# Tuning an antibody Fv against a phage head-tail adapter protein

The target is a phage head-tail adapter protein from Alphaproteobacteria, possibly a single domain of it.

Target sequence: MPGKSLIERIRFERPVSASDGQGGRKDGWETVITCRAQYTRLRGSEMVLADRLEGIQATVIRVRSAAQTRAVTTDWRIVDDRTGETFNIRSSIETDDRIYIDFAAESGVAT

Starting Fv: VH: QITLKESGPTLVKPTQTLTLTCTFSGFSLSDDGVEVSWIRQPPGKALEWLASINSEDDKEYNPSLKSRLTVTKDTSKNQVVLTMTNMDPVDTATYYCAREDWDYFVYWGQGTLVTVSS VL: DIQMTQSPSSLSTSVGDRVTITCRASQDVGLDLAWYQQKPGKAPKLLIYDAKDLQSGVASRFSGSGSGTDFTFTISSLQPEDVATYFCQQGTLDQITFGQGTKLEIK

The two are predicted to dock like this:
Amino acid sequence: MPGKSLIERIRFERPVSASDGQGGRKDGWETVITCRAQYTRLRGSEMVLADRLEGIQATVIRVRSAAQTRAVTTDWRIVDDRTGETFNIRSSIETDDRIYIDFAAESGVAT
Amino acid sequence: QITLKESGPTLVKPTQTLTLTCTFSGFSLSDDGVEVSWIRQPPGKALEWLASINSEDDKEYNPSLKSRLTVTKDTSKNQVVLTMTNMDPVDTATYYCAREDWDYFVYWGQGTLVTVSS
Amino acid sequence: DIQMTQSPSSLSTSVGDRVTITCRASQDVGLDLAWYQQKPGKAPKLLIYDAKDLQSGVASRFSGSGSGTDFTFTISSLQPEDVATYFCQQGTLDQITFGQGTKLEIK
Repeated sequence: MPGKSLIERIRFERPVSASDGQGGRKDGWETVITCRAQYTRLRGSEMVLADRLEGIQATVIRVRSAAQTRAVTTDWRIVDDRTGETFNIRSSIETDDRIYIDFAAESGVAT
Repeated sequence: QITLKESGPTLVKPTQTLTLTCTFSGFSLSDDGVEVSWIRQPPGKALEWLASINSEDDKEYNPSLKSRLTVTKDTSKNQVVLTMTNMDPVDTATYYCAREDWDYFVYWGQGTLVTVSS
Repeated sequence: DIQMTQSPSSLSTSVGDRVTITCRASQDVGLDLAWYQQKPGKAPKLLIYDAKDLQSGVASRFSGSGSGTDFTFTISSLQPEDVATYFCQQGTLDQITFGQGTKLEIK
């Protein structure tokens, strides 16, 4: 497959909450999708001024577009299956050729 | 010139363990985005993917066969080894190793027919 | 588990004819679909990847189309050397499955 390298392995995890009818709480995570990905690490993520955002690593995580990956929403998370590095999902966009989805993701101390 | 070649027994008895070795040249498992995979084909039937392994020792197995399969590698020898336990006559097939480039198989070995019979 | 269903299972036609083979995925696989040619006694050869892209060194009479669940493989003008079995394959989400194959013969 020319020009693309999906060498990372990730899990998409959906929040599992125990609701008692008084308001949802996120009590854990369910692995829904395991797939290959490509990371593009971004510089300058620290430009956001706030103690909570200090040290945040911004990363674009690219995966194949399919029904399952298109179902991922920003309340899910991404976990590197080899390292355990955990990413919060901020947004997603399918590439113009519709082969991939790019997730804007963040990891670090505040994730 | 990328080549792969399967080696191992061509006849095994039911319940025995099959061990097949894929020896390849012209590439390394350390190359970006490269995996070596095992795929089998019973005579006259569809191809069935069995297992894949890459340089990071990530392994994937066909879920229906996972309890019977082990894939390992020796990067210094350019070899990948498949072990399949508890062989049965329905496992009679041609076994291929192939280089998986992402999700597709461009380079294949010639295959080795393994017959499982008493 | 994603199942791939090909049709027809076999096809007999004449040199120069247009050949069409279809593949249906049980789930939406996007564009993650390949077509292979396999001649008797030989390993499969990749013809088409990402549903429609021609592999290097493959004749231009071969083509693919489709997305999601429904895919089509076409030989625009059948040649004698195209006698083979043809398979589709999906590889989405690290699961690889093949179609059952279509055996193509010349009358």

The site is rich in arginine. Target R9, R36, R64, R70 and R82 face acidic antibody residues, while the target's N-terminal segment lies against CDR-H3 and the light framework. Numbering is sequential along each chain, and antibody residues are marked heavy or light. No experiments stand behind these structures or binding outcomes; all are predictions. Each round mutates the parent, meaning the best design so far.

## Round 1: heavy N54Y

From what the model says, heavy N54Y likely has little effect on binding. This CDR-H2 asparagine has no steady partner. Tyrosine reaches target R82, but heavy E56 stops resting against that arginine, so the gain may simply be offset. The parent stays.

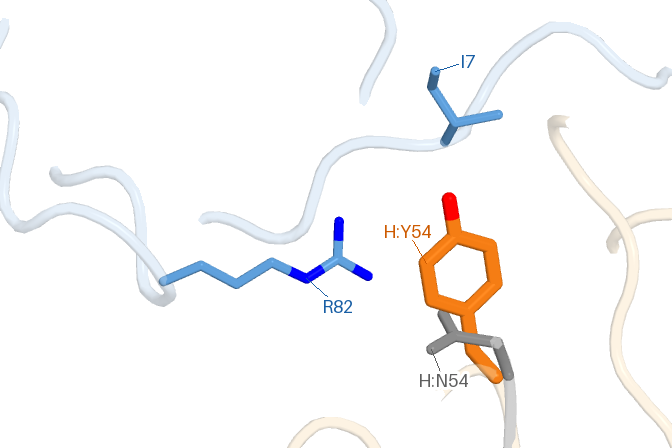
Heavy N54Y near target I7 and R82, with the old side chain gray, the new one orange and target residues blue. Dashes in these pictures mark polar contacts in a single prediction; some don't hold up in repeat predictions, and the text doesn't count them.

## Round 2: heavy W102Q

The predicted outcome of heavy W102Q is a much more stable complex. In CDR-H3, tryptophan lies along target K4 through I7, with its backbone hydrogen-bonded to target R36. Glutamine covers K4 through L6 and hydrogen-bonds to the L6 backbone. A smaller, polar side chain plausibly suits the loop's available backbone groups in this setting. This variant becomes the parent.

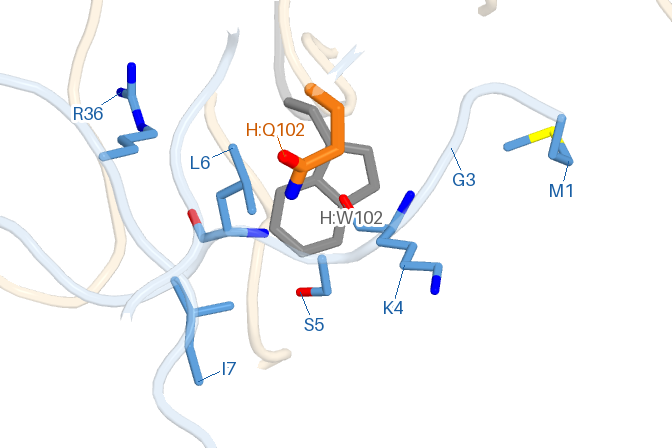
Heavy W102Q beside target K4, S5, L6, I7 and R36.

## Round 3: heavy Q102W and D103W

Assessed for binding, the variant with heavy Q102W and D103W is predicted to be far weaker than the parent. It gives up the glutamine that bonds to target L6 and the aspartate that pairs with target R64. Adjacent tryptophans may crowd CDR-H3, but the variant cannot be placed reliably, so its contacts are unknown. Neither mutation is kept.

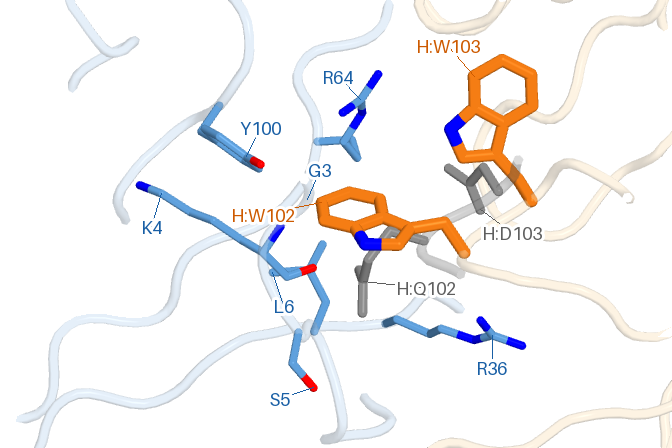
Heavy Q102W and D103W with target K4, L6, R36 and R64.

## Round 4: heavy E60K and light G30L

The mutant with heavy E60K and light G30L is expected to bind far less avidly than the parent. Lysine reverses the CDR-H2 charge that pairs with target R9. Leucine adds bulk where a CDR-L1 glycine skims target S65, A66 and R70. Repulsion or crowding could be responsible, though there is no dependable structure to check. The parent stays.

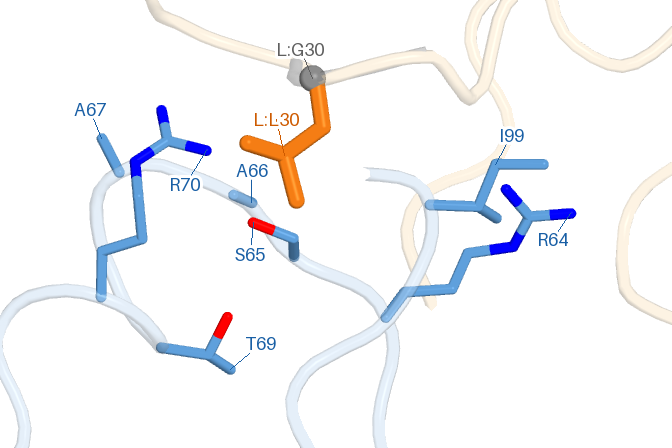
Light G30L, with the variant overlaid on the parent's pose, near target S65, A66 and R70.

## Round 5: heavy Q102V and light D32E

The binder with heavy Q102V and light D32E is predicted to underperform the parent. Valine touches only target K4, and its side chain cannot hydrogen-bond to target L6. In CDR-L1, glutamate preserves the salt bridge to target R64. That makes valine the likelier cause, although contacts around target M1 also shift and neither mutation is isolated. Both are dropped.

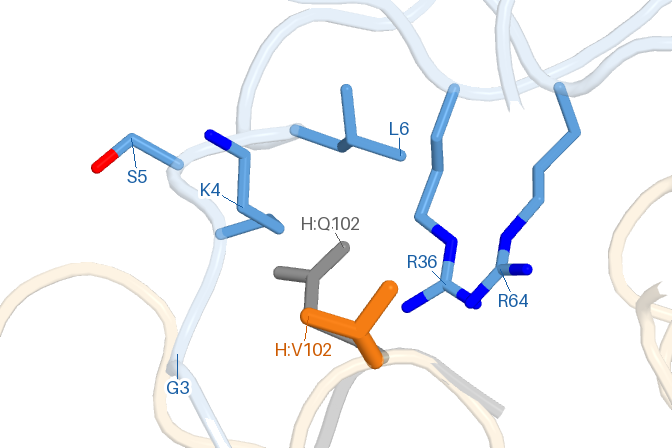
Heavy Q102V beside target K4, S5 and L6.

## Round 6: light V29S and Y49G

With light V29S and Y49G, the modelled interaction keeps roughly the parent's strength. The CDR-L1 serine, like the valine, only brushes the target near S65. Glycine removes the framework tyrosine's packing against target M1 and P2 and its hydrogen bond to the M1 backbone, suggesting that these contacts contribute little. The parent stays.

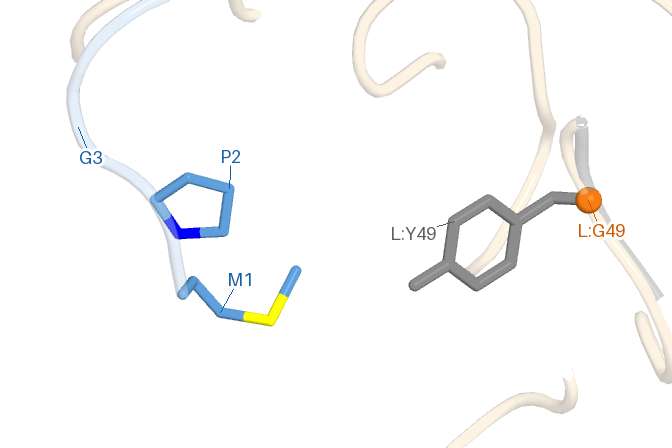
Light Y49G near target M1, P2 and G3.

## Round 7: light Y49P

According to the model, light Y49P likely diminishes binding. Contacts with target M1 and P2 disappear, and heavy Q102 no longer rests on target L6. The glycine variant loses these too, so they do not explain the difference. Proline may strain the framework backbone, and it is not carried forward.

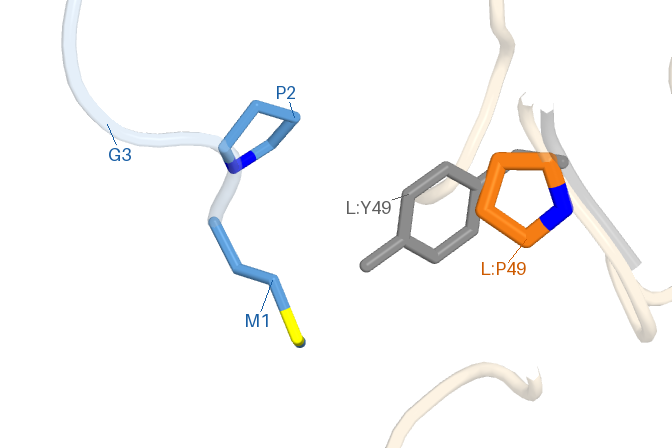
Light Y49P near target M1, P2 and G3.

## Round 8: heavy Q102W, light D32A and D94T

The computed outcome of heavy Q102W with light D32A and D94T is a complex of about unchanged stability. The light mutations remove salt bridges to target R64 and R36, though alanine still touches R64 and the CDR-L3 threonine meets target T34 and C35. Tryptophan spreads over target G3 through L6 and Y100, bonding to the K4 backbone. Its cost therefore seems to depend on its surroundings. The parent stays.

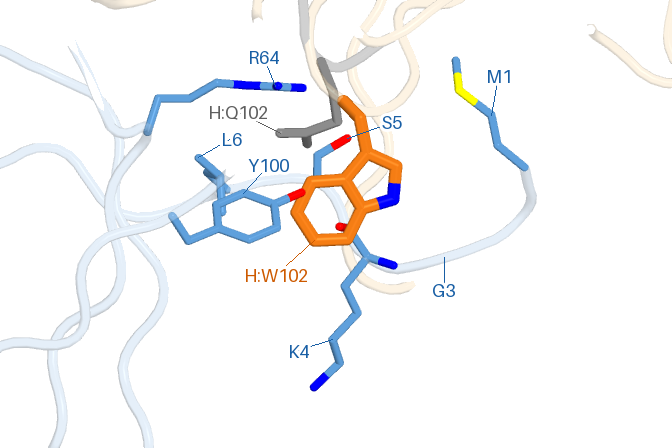
Heavy Q102W among target G3, K4, S5, L6, R64 and Y100.

## Round 9: heavy G33N and light D50L

With heavy G33N and light D50L, predicted binding is far weaker than the parent's. In CDR-H1, asparagine turns glancing contacts into a hydrogen bond with target S5 and packing against target I7. In CDR-L2, leucine still meets target I99 but loses the salt bridge to target R64, and light L31 comes away from target R98 and I99. A nonpolar group beside that arginine is a plausible cause, though it is not tested alone. Neither mutation is kept.

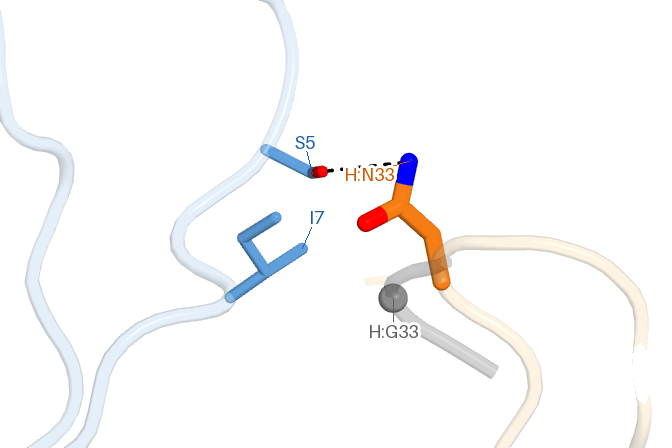
Heavy G33N beside target S5 and I7.

## Round 10: heavy E56R and D58Y

The heavy E56R and D58Y mutant should, by prediction, bind more avidly than the parent. Both original CDR-H2 acids contact target R82. Arginine now pairs with target E8 and leans on target I7, despite the like charge of R82 nearby. Tyrosine trades a salt bridge for broad contact with target I7, E8, R9 and R82. The wider coverage probably helps, but the credit belongs to the pair. This variant becomes the parent.

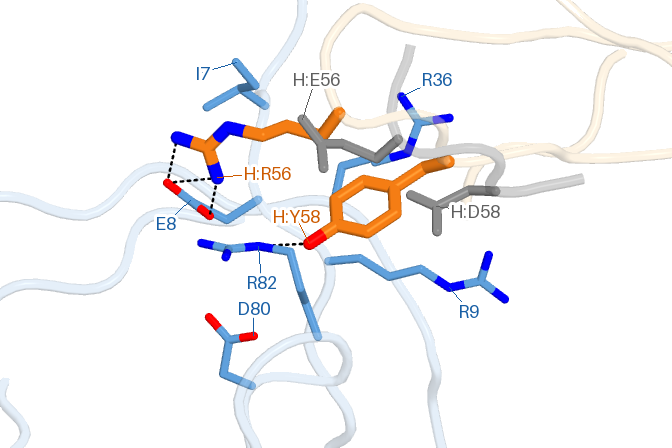
Heavy E56R and D58Y with target I7, E8, R9, D80 and R82.

## Round 11: heavy G33N and E60S, light D32A

The binder with heavy G33N, heavy E60S and light D32A is predicted to outbind the parent. It loses a backbone hydrogen bond to target S5 and salt bridges to target R9 and R64. Meanwhile, heavy N54 settles against target I7, heavy Y58 against target D80 and light T92 against target A66. Heavy R56 also escapes the nearby charge of target R82. Better overall seating may outweigh the losses, and all three mutations enter the parent.

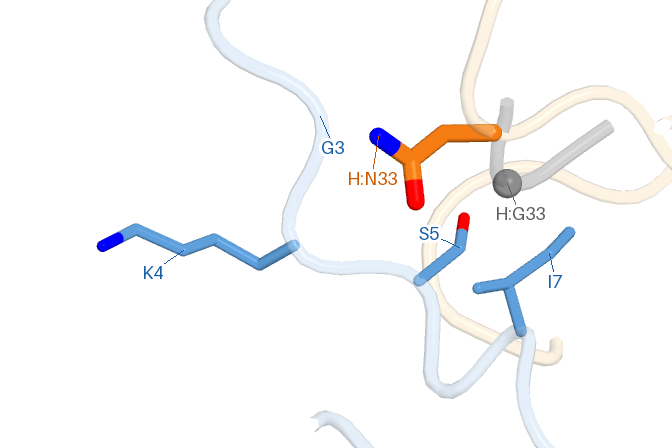
Heavy G33N near target G3, K4, S5 and I7.

## Round 12: heavy N54T

The interaction made by the heavy N54T variant is computed to keep about the parent's strength. Threonine still sits against target I7 but lacks asparagine's hydrogen bond to its backbone, so packing may be enough here. The parent keeps asparagine.

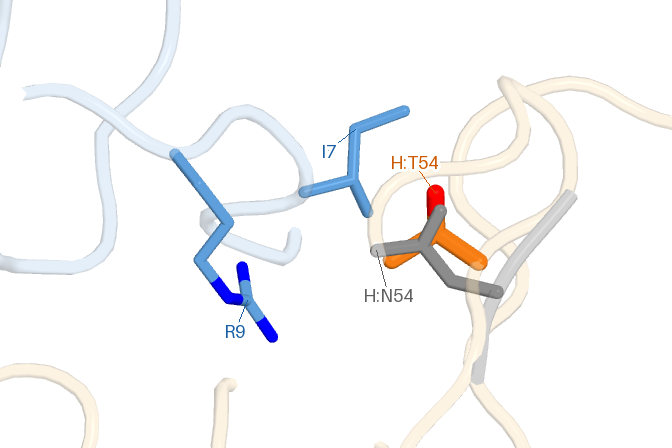
Heavy N54T beside target I7 and R9.

## Round 13: heavy N54S and Y58F

From what the model says, heavy N54S with Y58F likely diminishes binding. Serine loses hold of target I7, which threonine retains. Phenylalanine preserves most of the ring's contacts but, lacking the hydroxyl, loses the hydrogen bond and packing with target D80. Either loss could matter, and new salt bridges from light D94 apparently do not compensate. Both mutations are dropped.

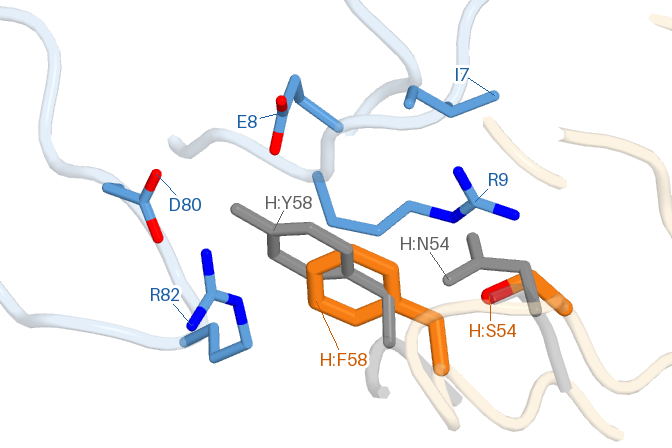
Heavy N54S and Y58F with target I7, E8, R9, D80 and R82.

## Round 14: heavy D101A and D103Y, light D28Y

The predicted outcome of heavy D101A and D103Y with light D28Y is a less stable complex. Heavy position 101 hardly reaches the target either way. Heavy Y103 stays against target R64 but forfeits salt bridges to it and to target R36. Light Y28, in CDR-L1, keeps the backbone bond to target A67 but loses the salt bridge to target R70. Lost charge pairing is a reasonable explanation. The parent stays.

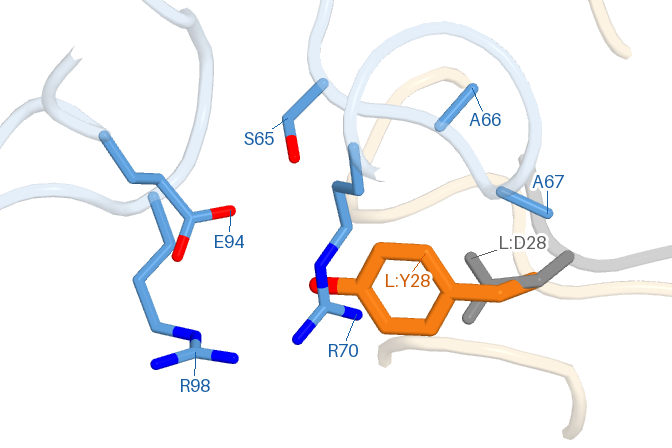
Light D28Y near target A66, A67 and R70.

## Round 15: light D28Y and L93F

Assessed for binding, the light D28Y and L93F variant is predicted to be far weaker than the parent. Tyrosine replaces the salt bridge to target R70 with a hydrogen bond. In CDR-L3, phenylalanine adds contact with target I33, but backbone pairing is lost between light 93 and target R36, and between light D94 and target T34. The larger ring may pry the loop off this strand, though its effect is not isolated. Neither mutation is kept.

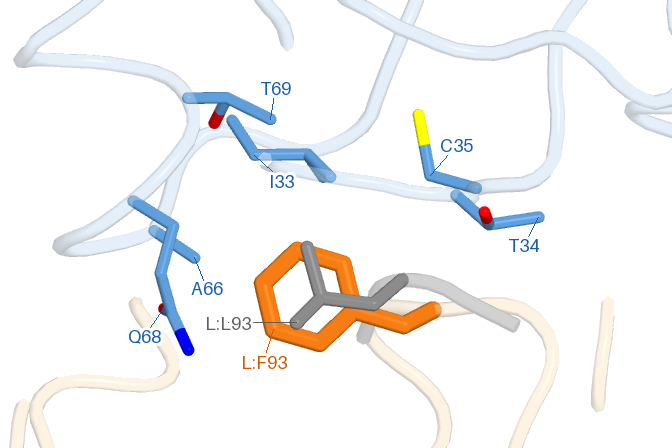
Light L93F beside target I33, T34, C35 and Q68.

## Round 16: light D50N

The light D50N mutant is expected to bind much as the parent does. Asparagine keeps the contact with target I99 and replaces the salt bridge to target R64 with a hydrogen bond. Read alongside the leucine variant, this suggests that polarity matters more than charge here. The parent stays.

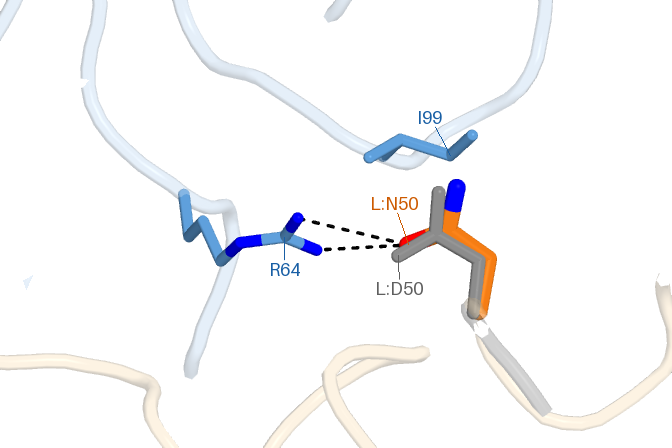
Light D50N with target R64 and I99.

## What this target wants

The best design comes from round 11 and is predicted to bind far better than the start. It carries heavy G33N, E56R, D58Y, E60S and W102Q, plus light D32A.

Final Fv: VH: QITLKESGPTLVKPTQTLTLTCTFSGFSLSDDNVEVSWIRQPPGKALEWLASINSRDYKSYNPSLKSRLTVTKDTSKNQVVLTMTNMDPVDTATYYCAREDQDYFVYWGQGTLVTVSS VL: DIQMTQSPSSLSTSVGDRVTITCRASQDVGLALAWYQQKPGKAPKLLIYDAKDLQSGVASRFSGSGSGTDFTFTISSLQPEDVATYFCQQGTLDQITFGQGTKLEIK

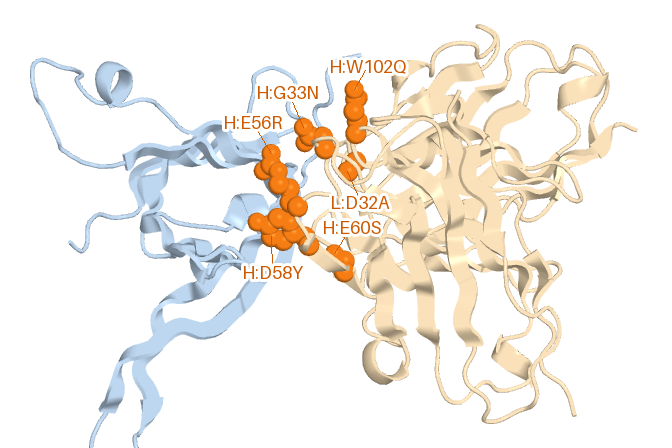
The final complex, with the target pale blue, the binder pale orange and side chains that differ from the start as orange spheres.

The predictions favor a CDR-H2 that covers target I7 through R9. That means asparagine or threonine at heavy 54, arginine at heavy 56 to pair with target E8, and tyrosine at heavy 58 to reach target D80 and R82. Beside the target's N-terminal loop they favor glutamine at heavy 102, although tryptophan is tolerated in one combination.

Acids appear useful at particular places: heavy D103 against target R36 and R64, and light D28 against target R70, both judged from combined mutations. Heavy E35 and E100 also form salt bridges but are never varied. Light 50 can be aspartate or asparagine, and the best design does without acids at heavy 60 and light 32. Leucine at light 93 goes with backbone pairing along target T34 through R36.

The predictions disfavor proline at light 49. Less certainly, because the mutations come in combinations, they argue against lysine at heavy 60, valine at heavy 102, leucine at light 30 or 50, and aromatic rings at heavy 103, light 28 or light 93.